Fitting a minibinder to a helix-hairpin-helix domain-containing protein from Aeromonas veronii

A site made of strands and loops, where aromatic and aliphatic side chains lie among hydroxyl groups and charges, poses a double problem: a binder must cover the nonpolar patches without leaving nearby polar groups unpaired. Our target, a helix-hairpin-helix domain-containing protein from Aeromonas veronii, presents such a site to a 94-residue minibinder.

The target sequence, possibly one domain of the protein: MIQSLHSEQIRVTSIPYSSSGYVIFSGIPLHGDTSQIRDGKYYVTIKARPDTLPAQPSQGQQWTVHGKPLIERVEVGDVVMRQHTYESPEHVICTLPETGEQLIQFIAKEPDFKGIGLGKARALWQLLGEQFHTTLRTDTPESRERLKGILSDVSINALFNGYAKYKNLSHCNWMAECRIPSSIQQRLLKFHGEGSVEAIKDNPYLLVGFGMEFEEVDTLSQTKFEVDGFDPIDPDTFSRLGL

The starting binder: MKEKLIEIVLEIKSKEQAERVIESVFELAVKIAGKERIFMYAYSIFPEEGIALIAIGVDIESDDDDEDILDNILEEAREENPDVKIEKVNEISS

In silico complex, binder last:
């Protein structure tokens, strides 16, 4: 039976709870115009296991959640409000601000960018502009040298080390859309590196070797990839498992 | 007209405690801001995690309105509910 997925994008405003079991984070819907909180007339709260998150939630990040929300009309006195609560969504993905003040705020608010406040974040934007993400994804002596006029060596280390969790974000998002657990994602990135997504597309059944259930991988192969799906009586399917 | 949103976390011992505080906070928001200014009042209760979240959105007249309105609501909420830890975790302006 096919279920209709609800999909919506939010800007994260708070992370009121974080533990090894669950992360609860929340935000307001993105409707294009950032000045219109009222047009989003509802609040979105996401409760998810950490293993389903492609990144650590942080204020200012933009997230897209896919799943079936509890949609409530909240009546307190004469005021009727709406809220959307996602518990255990199908998947979530994260994007980072690309430019301008949103990027500056992200840099300044990210707790792993130790020693980098708003002033230094503005200086980084002025120095790097639209090349910010490309520069930090490529951790080289040349990239680090560009920052020495603005940041101390300690802050440069913190910036590159803290950014490392995002440098594979597009790969992590893609795998999260496939419902590949983040722990398995990290093993895949260690083994296949930047080729992880291509390796899965070429043979999705390698995921069984990393711990995913065969039926789940078979469904993924049939619906998302250009590989023939599992046929229970087809001998070729068993040889493709390579297990 | 500016839109302002405050996010509040409650440390709770039960769902029933959270519901009482949520009602108290809403009554204070109506008393202090006026019902016509409240464009959002949302909450989520997570009893297993011992927290509840409240989001309050109010319309504020540009430049000449009481910018302390949400802080006043929070202050009175703490005074009326001294047994519950109530913290502001974020504030957003449009």
């Amino acid at each position: 039976m096919i279920q209709s997925l609800h999909s919506e994008q939010i800007r994260v405003t708070s992370i009121p709870y974080s533990s090894s079991g669950y992360v609860i984070f929340s935000g307001i819907p993105l409707h294009g115009d950032t000045s219109q909180i009222r047009d989003g007339k509802y609040y979105v709260t996401i409760k998810a296991r950490p293993d389903t998150l492609p990144a650590q939630p942080s204020q200012g990040q933009q997230w897209t959640v896919h799943g079936k929300p509890l949609i409530e009309r909240v009546e307190v006195g004469d005021v009727v409000m709406r809220q959307h609560t996602y518990e255990s969504p199908e998947h979530v993905i994260c994007t980072l601000p690309e430019t301008g003040e949103q990027l500056i705020q992200f840099i300044a608010k990210e707790p792993d960018f130790k020693g980098i406040g708003l002033g230094k974040a503005r200086a980084l934007w002025q120095l790097l502009g639209e090349q910010f993400h490309t520069t930090l994804r490529t951790d080289t002596p040349e990239s680090r040298e560009r920052l020495k006029g603005i940041l101390s060596d300690v802050s440069i280390n913190a910036l590159f080390n803290g950014y490392a969790k995002y440098k594979n974000l597009s790969h992590c998002n893609w795998m999260a859309e496939c419902r590949i657990p983040s722990s398995i994602q990290q093993r895949l990135l260690k083994f296949h590196g930047e080729g992880s997504v291509e390796a899965i597309k070429d043979n999705p059944y390698l995921l069984v070797g990393f711990g995913m259930e065969f039926e789940e991988v078979d469904t993924l192969s049939q619906t998302k990839f250009e590989v023939d799906g599992f046929d229970p009586i087809d001998p070729d399917t068993f040889s493709r498992l390579g297990l | 007209m500016k839109e302002k949103l405050i996010e509040i976390v409650l440390e709770i011992k039960s769902k029933e405690q959270a519901e009482r505080v949520i009602e108290s906070v809403f009554e204070l928001a109506v008393k202090i801001a006026g019902k016509e200014r409240i464009f959002m009042y949302a909450y989520s209760i997570f009893p297993e995690e011992g927290i509840a979240l409240i989001a309050i959105g109010v319309d504020i007249e540009s430049d000449d309105d009481d910018e302390d309105i949400l802080d006043n609501i929070l202050e009175e909420a703490r005074e009326e509910n001294p047994d519950v830890k109530i913290e502001k975790v974020n504030e957003i302006s449009s």

Every structure and effect described here is computed by a predictive model, not measured. Each mutant is made from, and compared with, the working design, meaning the best design so far.

With E7H, I38Q, D59Q and V89F, predicted affinity falls far below that of the starting design. No reliable placement emerges, so only the old contacts offer clues. Binder Glu7 hydrogen-bonds to target Thr13 and Tyr43, and binder Asp59 pairs with target Arg38, while the other two positions only graze the target. Losing the acids is a plausible cause, though no mutation is isolated.

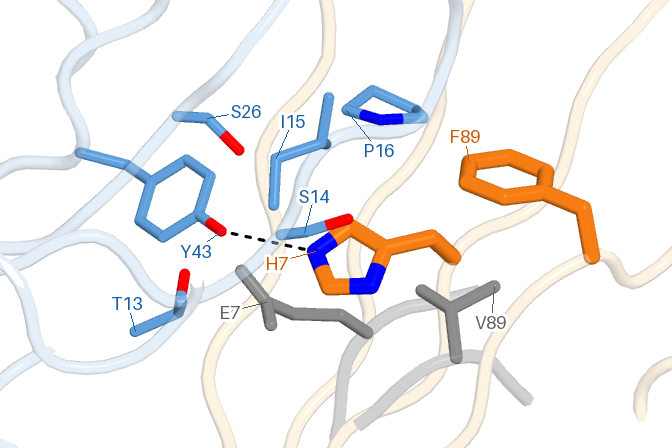
E7H and V89F near target Thr13, Ser14, Pro16 and Tyr43, with old side chains gray, new ones orange and target residues blue. Dashes in these pictures mark polar contacts in a single prediction; a bond that most other predictions lack is treated as absent in the text.

Carrying F39Y, E49V and E79K, the binder is expected to attach about as firmly as before. Its Tyr39 keeps target Ile37 and trades Arg38 for Lys41. Its Val49 still meets target Tyr17 but cannot form the salt bridge to Lys47, which binder Glu48 takes over, close to the like charge of target Glu87. Binder position 79 stays off the interface. Nothing is kept.

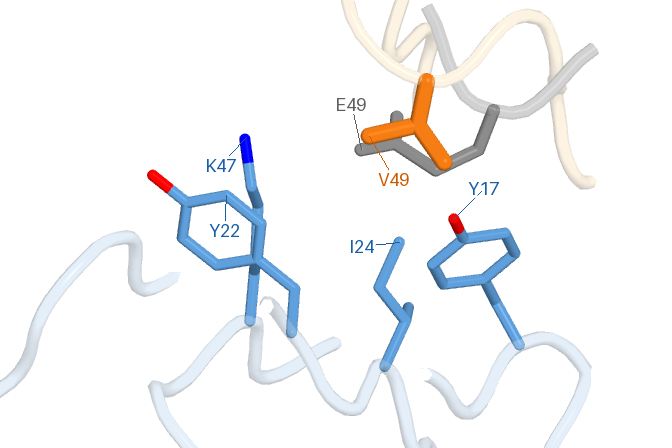
E49V beside target Tyr17 and Lys47.

Relative to the working design, F39Y and E49V alone give a roughly equivalent predicted binder, also set aside. Binder Tyr39 now rests on target Arg38, and binder Val49 on target Tyr17. No substitute salt bridge appears, suggesting that this charge pair is dispensable in the starting design.

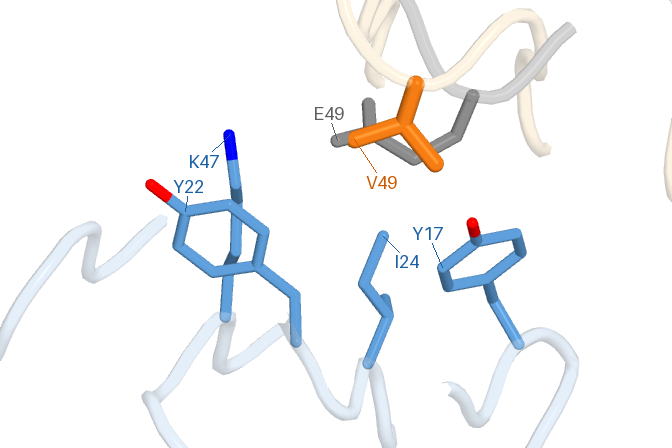
E49V with target Tyr17, Tyr22, Ile24 and Lys47.

For the mutant F26I, Y41I and A42W, modelled affinity is lower. Both new isoleucines reach target Met81. Where binder Ala42 meets only target Tyr43, tryptophan adds Thr45 and a hydrogen bond to Gln83. These richer contacts do not explain the loss, a reminder that touching more need not mean fitting better.

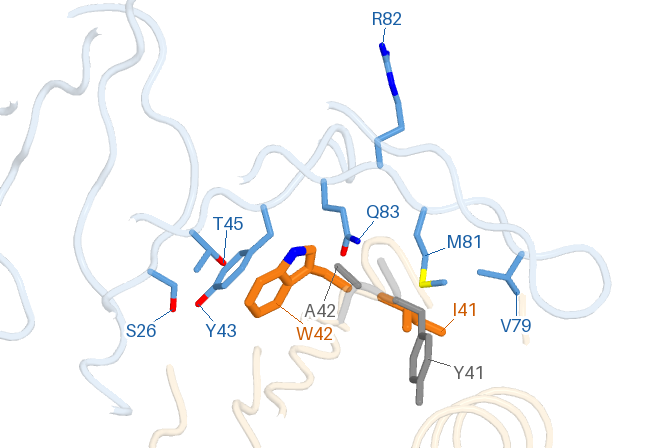
A42W and Y41I among target Tyr43, Thr45, Val79, Met81 and Gln83.

Under I51K and E79K, interaction is predicted to be disfavoured, and the binder's placement becomes uncertain. Binder Ile51 normally lies against the ring of target Tyr17. Since E79K is off the interface and tolerated in an earlier mutant, the likelier cause is the charge brought into this nonpolar contact.

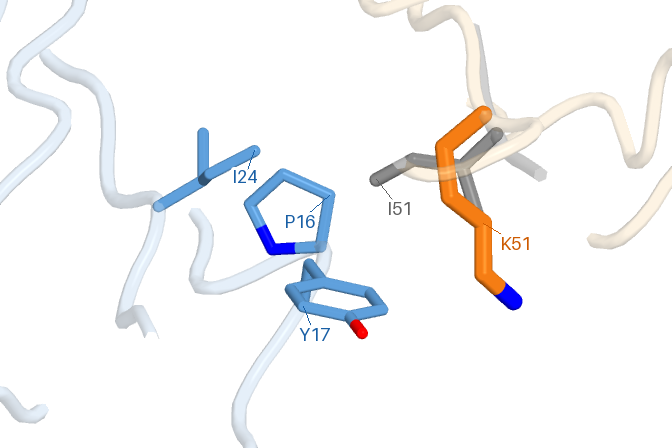
I51K beside target Pro16, Tyr17 and Ile24.

Should I38L, N90G and I92V be made, recognition is predicted to improve. Binder Leu38 only brushes target Met81, the new glycine gives up a hydrogen bond to the backbone of target Thr13, and the smaller valine preserves packing against target Thr13 and Ile37. The contacts offer no clear reason for the gain. All three mutations enter the working design.

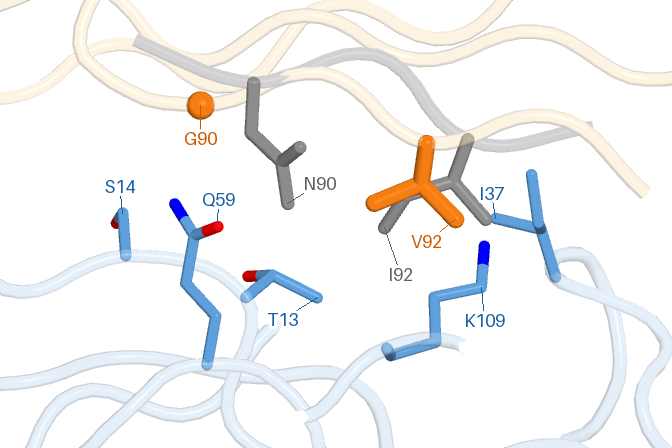
I92V and N90G near target Thr13, Ser14, Ile37 and Gln59.

With E7V, E49D and A55E, computed affinity is greatly diminished. Binder Val7 touches target Pro16 but loses glutamate's hydrogen bonds to Thr13, Ser14 and Tyr43. Binder Asp49 keeps the bridge to target Lys47, yet shifts from Tyr17 to Tyr22 and nears the negative Glu87. Binder Glu55 puts a charge where alanine meets target Tyr43. Each change could contribute.

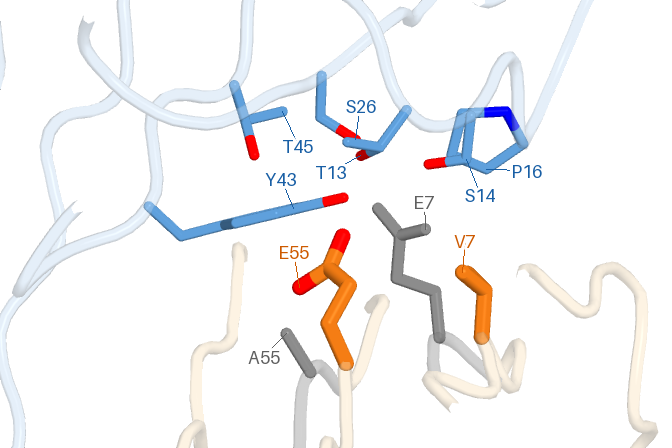
E7V and A55E near target Thr13, Ser14, Pro16 and Tyr43.

Carrying F39Y and I69L, the binder is expected to attach more firmly. Its residue 39 leaves target Ile37 and Arg38 for a glancing contact with Met81, and its residue 69, in the second helix, has no lasting target contact either way. The interface does not account for the improvement. Both mutations are carried forward.

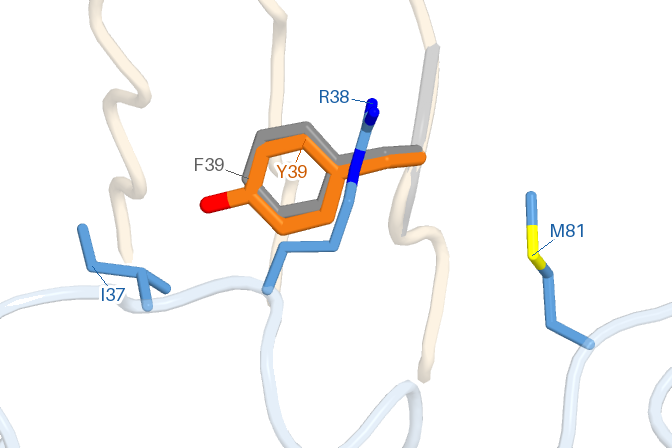
F39Y with target Ile37, Arg38 and Met81.

Relative to the working design, K35Y, F46S, E49Q and I51G make a far poorer predicted binder, with no dependable bound arrangement. Beforehand, binder Phe46 spans target Ile24, Thr45 and Lys47, while binder Glu49 and Ile51 cover target Tyr17. Serine and glycine probably strip away too much nonpolar surface, although the other two mutations may share the blame.

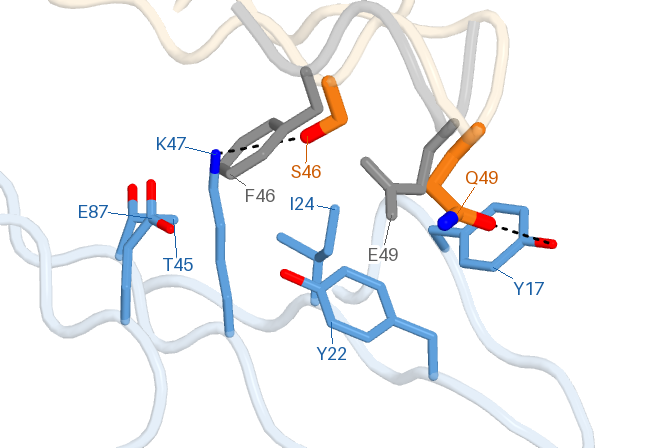
F46S and E49Q near target Tyr17, Ile24, Thr45 and Lys47.

For F26L with V92I, modelled affinity is similar. Binder Leu26 meets target Val76 as phenylalanine does, and binder Ile92 adds target Ile37 to its contact with Thr13. Both positions appear to tolerate modest changes of nonpolar shape here. Neither mutation is kept.

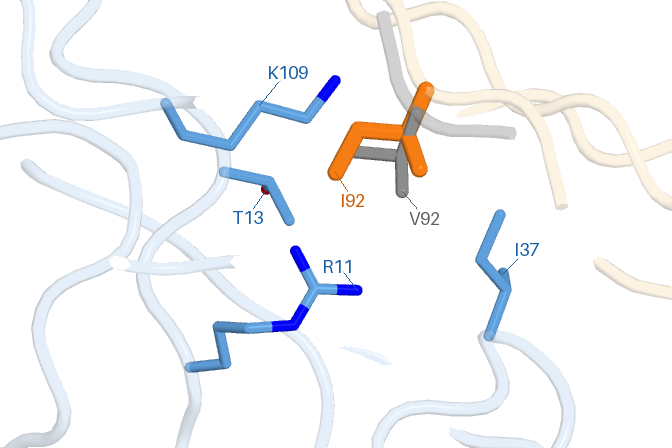
V92I beside target Thr13 and Ile37.

Under L69I, V89I and S94N, the predicted interaction is essentially unaffected. Where valine only skims the surface, binder Ile89 settles against target Ser14 and Pro16, and its backbone hydrogen-bonds to target Gln59. Binder Val9 loses its own contact with that proline, perhaps cancelling the benefit. The other two positions remain off the interface, and the working design stands.

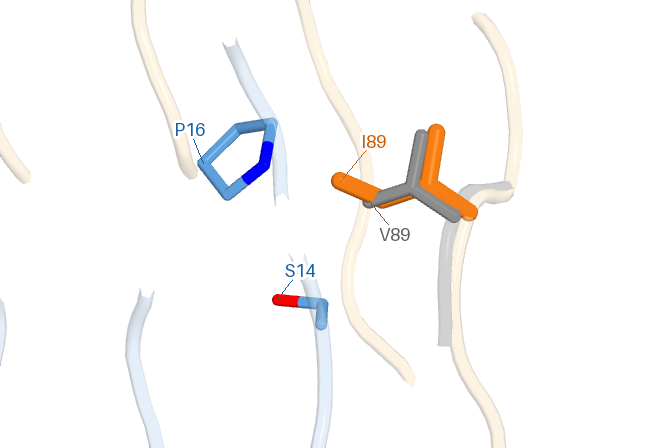
V89I beside target Ser14 and Pro16.

Should E7Q, L53T, S93I and S94Y be made, recognition is expected to deteriorate. Binder Gln7 hydrogen-bonds to target Ser14 and Ser26, but no longer to Thr13 or Tyr43. The shorter binder Thr53 keeps target Pro16 and loses Tyr43. A looser hold on that tyrosine may outweigh the new contact between binder Tyr94 and target Ile28.

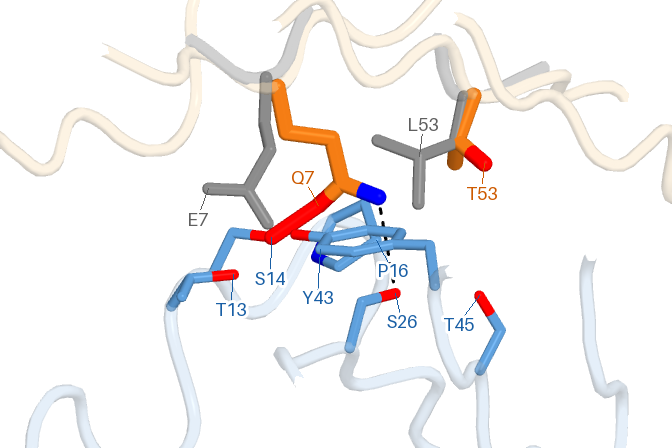
E7Q and L53T among target Thr13, Ser14, Pro16, Ser26 and Tyr43.

With E7N, E49Y, I51L and S94N, predicted affinity drops sharply, and the complex cannot be modelled with confidence. Asparagine is shorter than binder Glu7 and uncharged, so it may fail to engage target Thr13, Ser14 and Tyr43 together. The binder residues covering target Tyr17 change too, so the cause remains open.

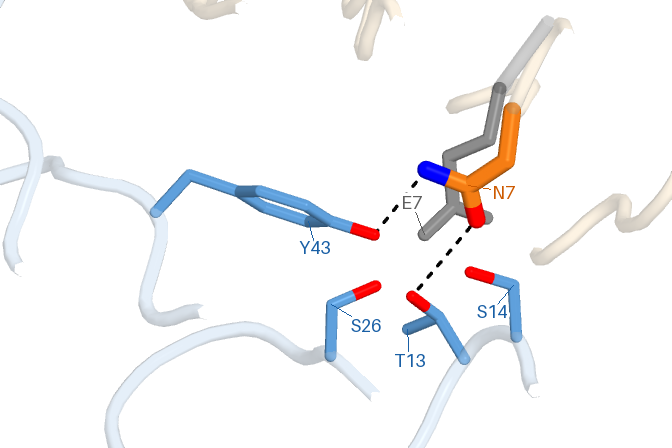
E7N near target Thr13, Ser14 and Tyr43.

Carrying F26K, V30I, Y41F and D68K, the binder is predicted to attach more firmly. Its Lys26 still lies against target Val76 and adds a hydrogen bond to the backbone of target Glu75, showing how lysine offers both a hydrocarbon stem and a polar tip. Binder Ile30 and Phe41 also close onto that valine, while binder Lys68 stays off the interface. Better burial of the valine is a reasonable explanation, though the credit belongs to the set. All four join the working design.

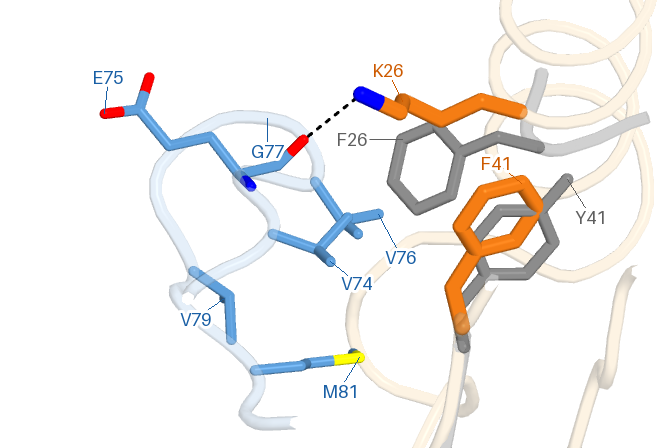
F26K and Y41F around target Val74, Glu75, Val76 and Met81.

Relative to this working design, K26F, E49V and V92I make a far poorer predicted binder. Its Phe26 touches target Val76 and Met81 but loses the hydrogen bond, and binder Ile30 and Phe41 both come away from that valine. Binder Glu48 again takes over the bridge to target Lys47, and binder Ile92 stays on target Thr13. Because E49V and V92I are tolerated in earlier mutants, the restored ring may be crowding its new neighbours, but this is not tested alone.

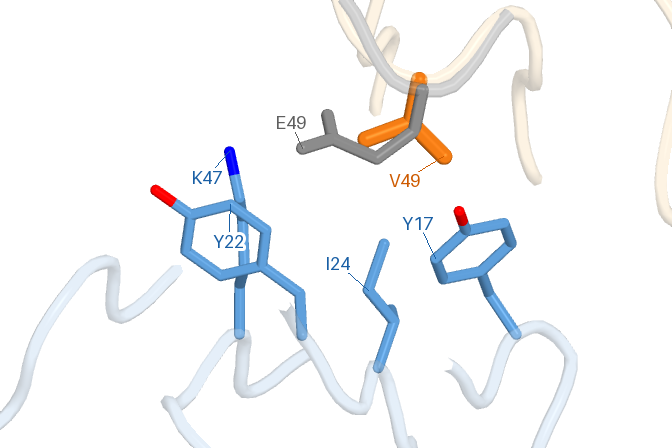
E49V near target Tyr17, Tyr22 and Lys47.

For K35P, F41L, Y43K and I51K, computed affinity is lower. Proline removes the salt bridge from binder Lys35 to target Asp78, and binder Lys51 keeps target Tyr17 but loses Pro16. Binder Leu41 and Lys43 preserve their predecessors' contacts. The lost bridge and the charge at binder position 51 are therefore the likelier causes.

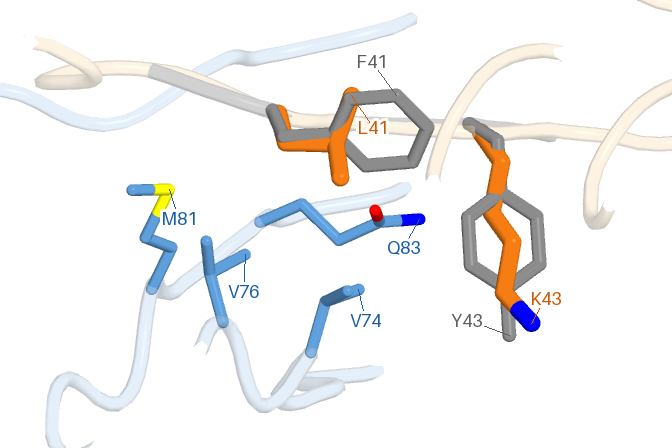
F41L and Y43K near target Val74, Val76, Met81 and Gln83.

The best design overall carries F26K, V30I, I38L, F39Y, Y41F, D68K, I69L, N90G and I92V. Its interface is confidently modelled, and it is predicted to be a far better binder than the starting design.

Its sequence: MKEKLIEIVLEIKSKEQAERVIESVKELAIKIAGKERLYMFAYSIFPEEGIALIAIGVDIESDDDDEKLLDNILEEAREENPDVKIEKVGEVSS

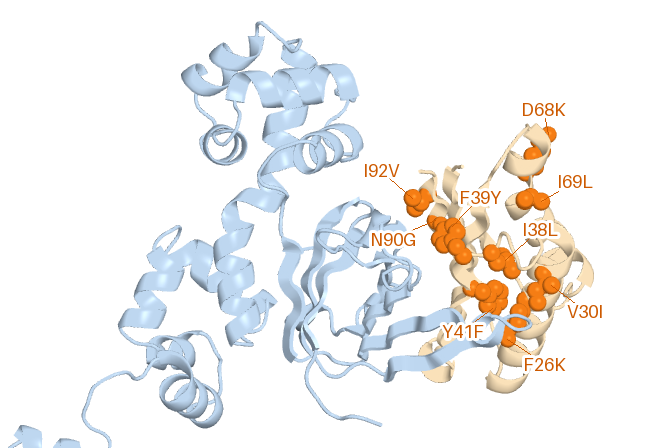
The final complex, with the target pale blue, the binder pale orange and side chains that differ from the start as orange spheres.

Against this target, the predictions favour a polar anchor surrounded by nonpolar cover. The anchor is glutamate at binder position 7, hydrogen-bonded to target Thr13, Ser14 and Tyr43; every mutant replacing it fares worse, although always with other mutations present. Binder Met40, Ala42, Leu53 and Ala55 surround that tyrosine. Nearby, the favoured choices are an aromatic ring at binder position 46, over target Ile24, Thr45 and Lys47, and an aliphatic side chain at binder position 51, against target Pro16 and Tyr17.

Around target Val76, the predictions favour binder Lys26, Ile30 and Phe41 together, combining nonpolar enclosure with a hydrogen bond to the target backbone. The best design also keeps a backbone hydrogen bond from binder Tyr43 to target Gln83, and salt bridges from binder Lys35 and Glu49 to target Asp78 and Lys47, though the latter bridge seems dispensable early on. The changes to avoid, judging from combined mutations, are charges at binder positions 51 and 55, small residues at 46, 51 and 53, tryptophan at 42, and phenylalanine at 26 once Ile30 and Phe41 are in place.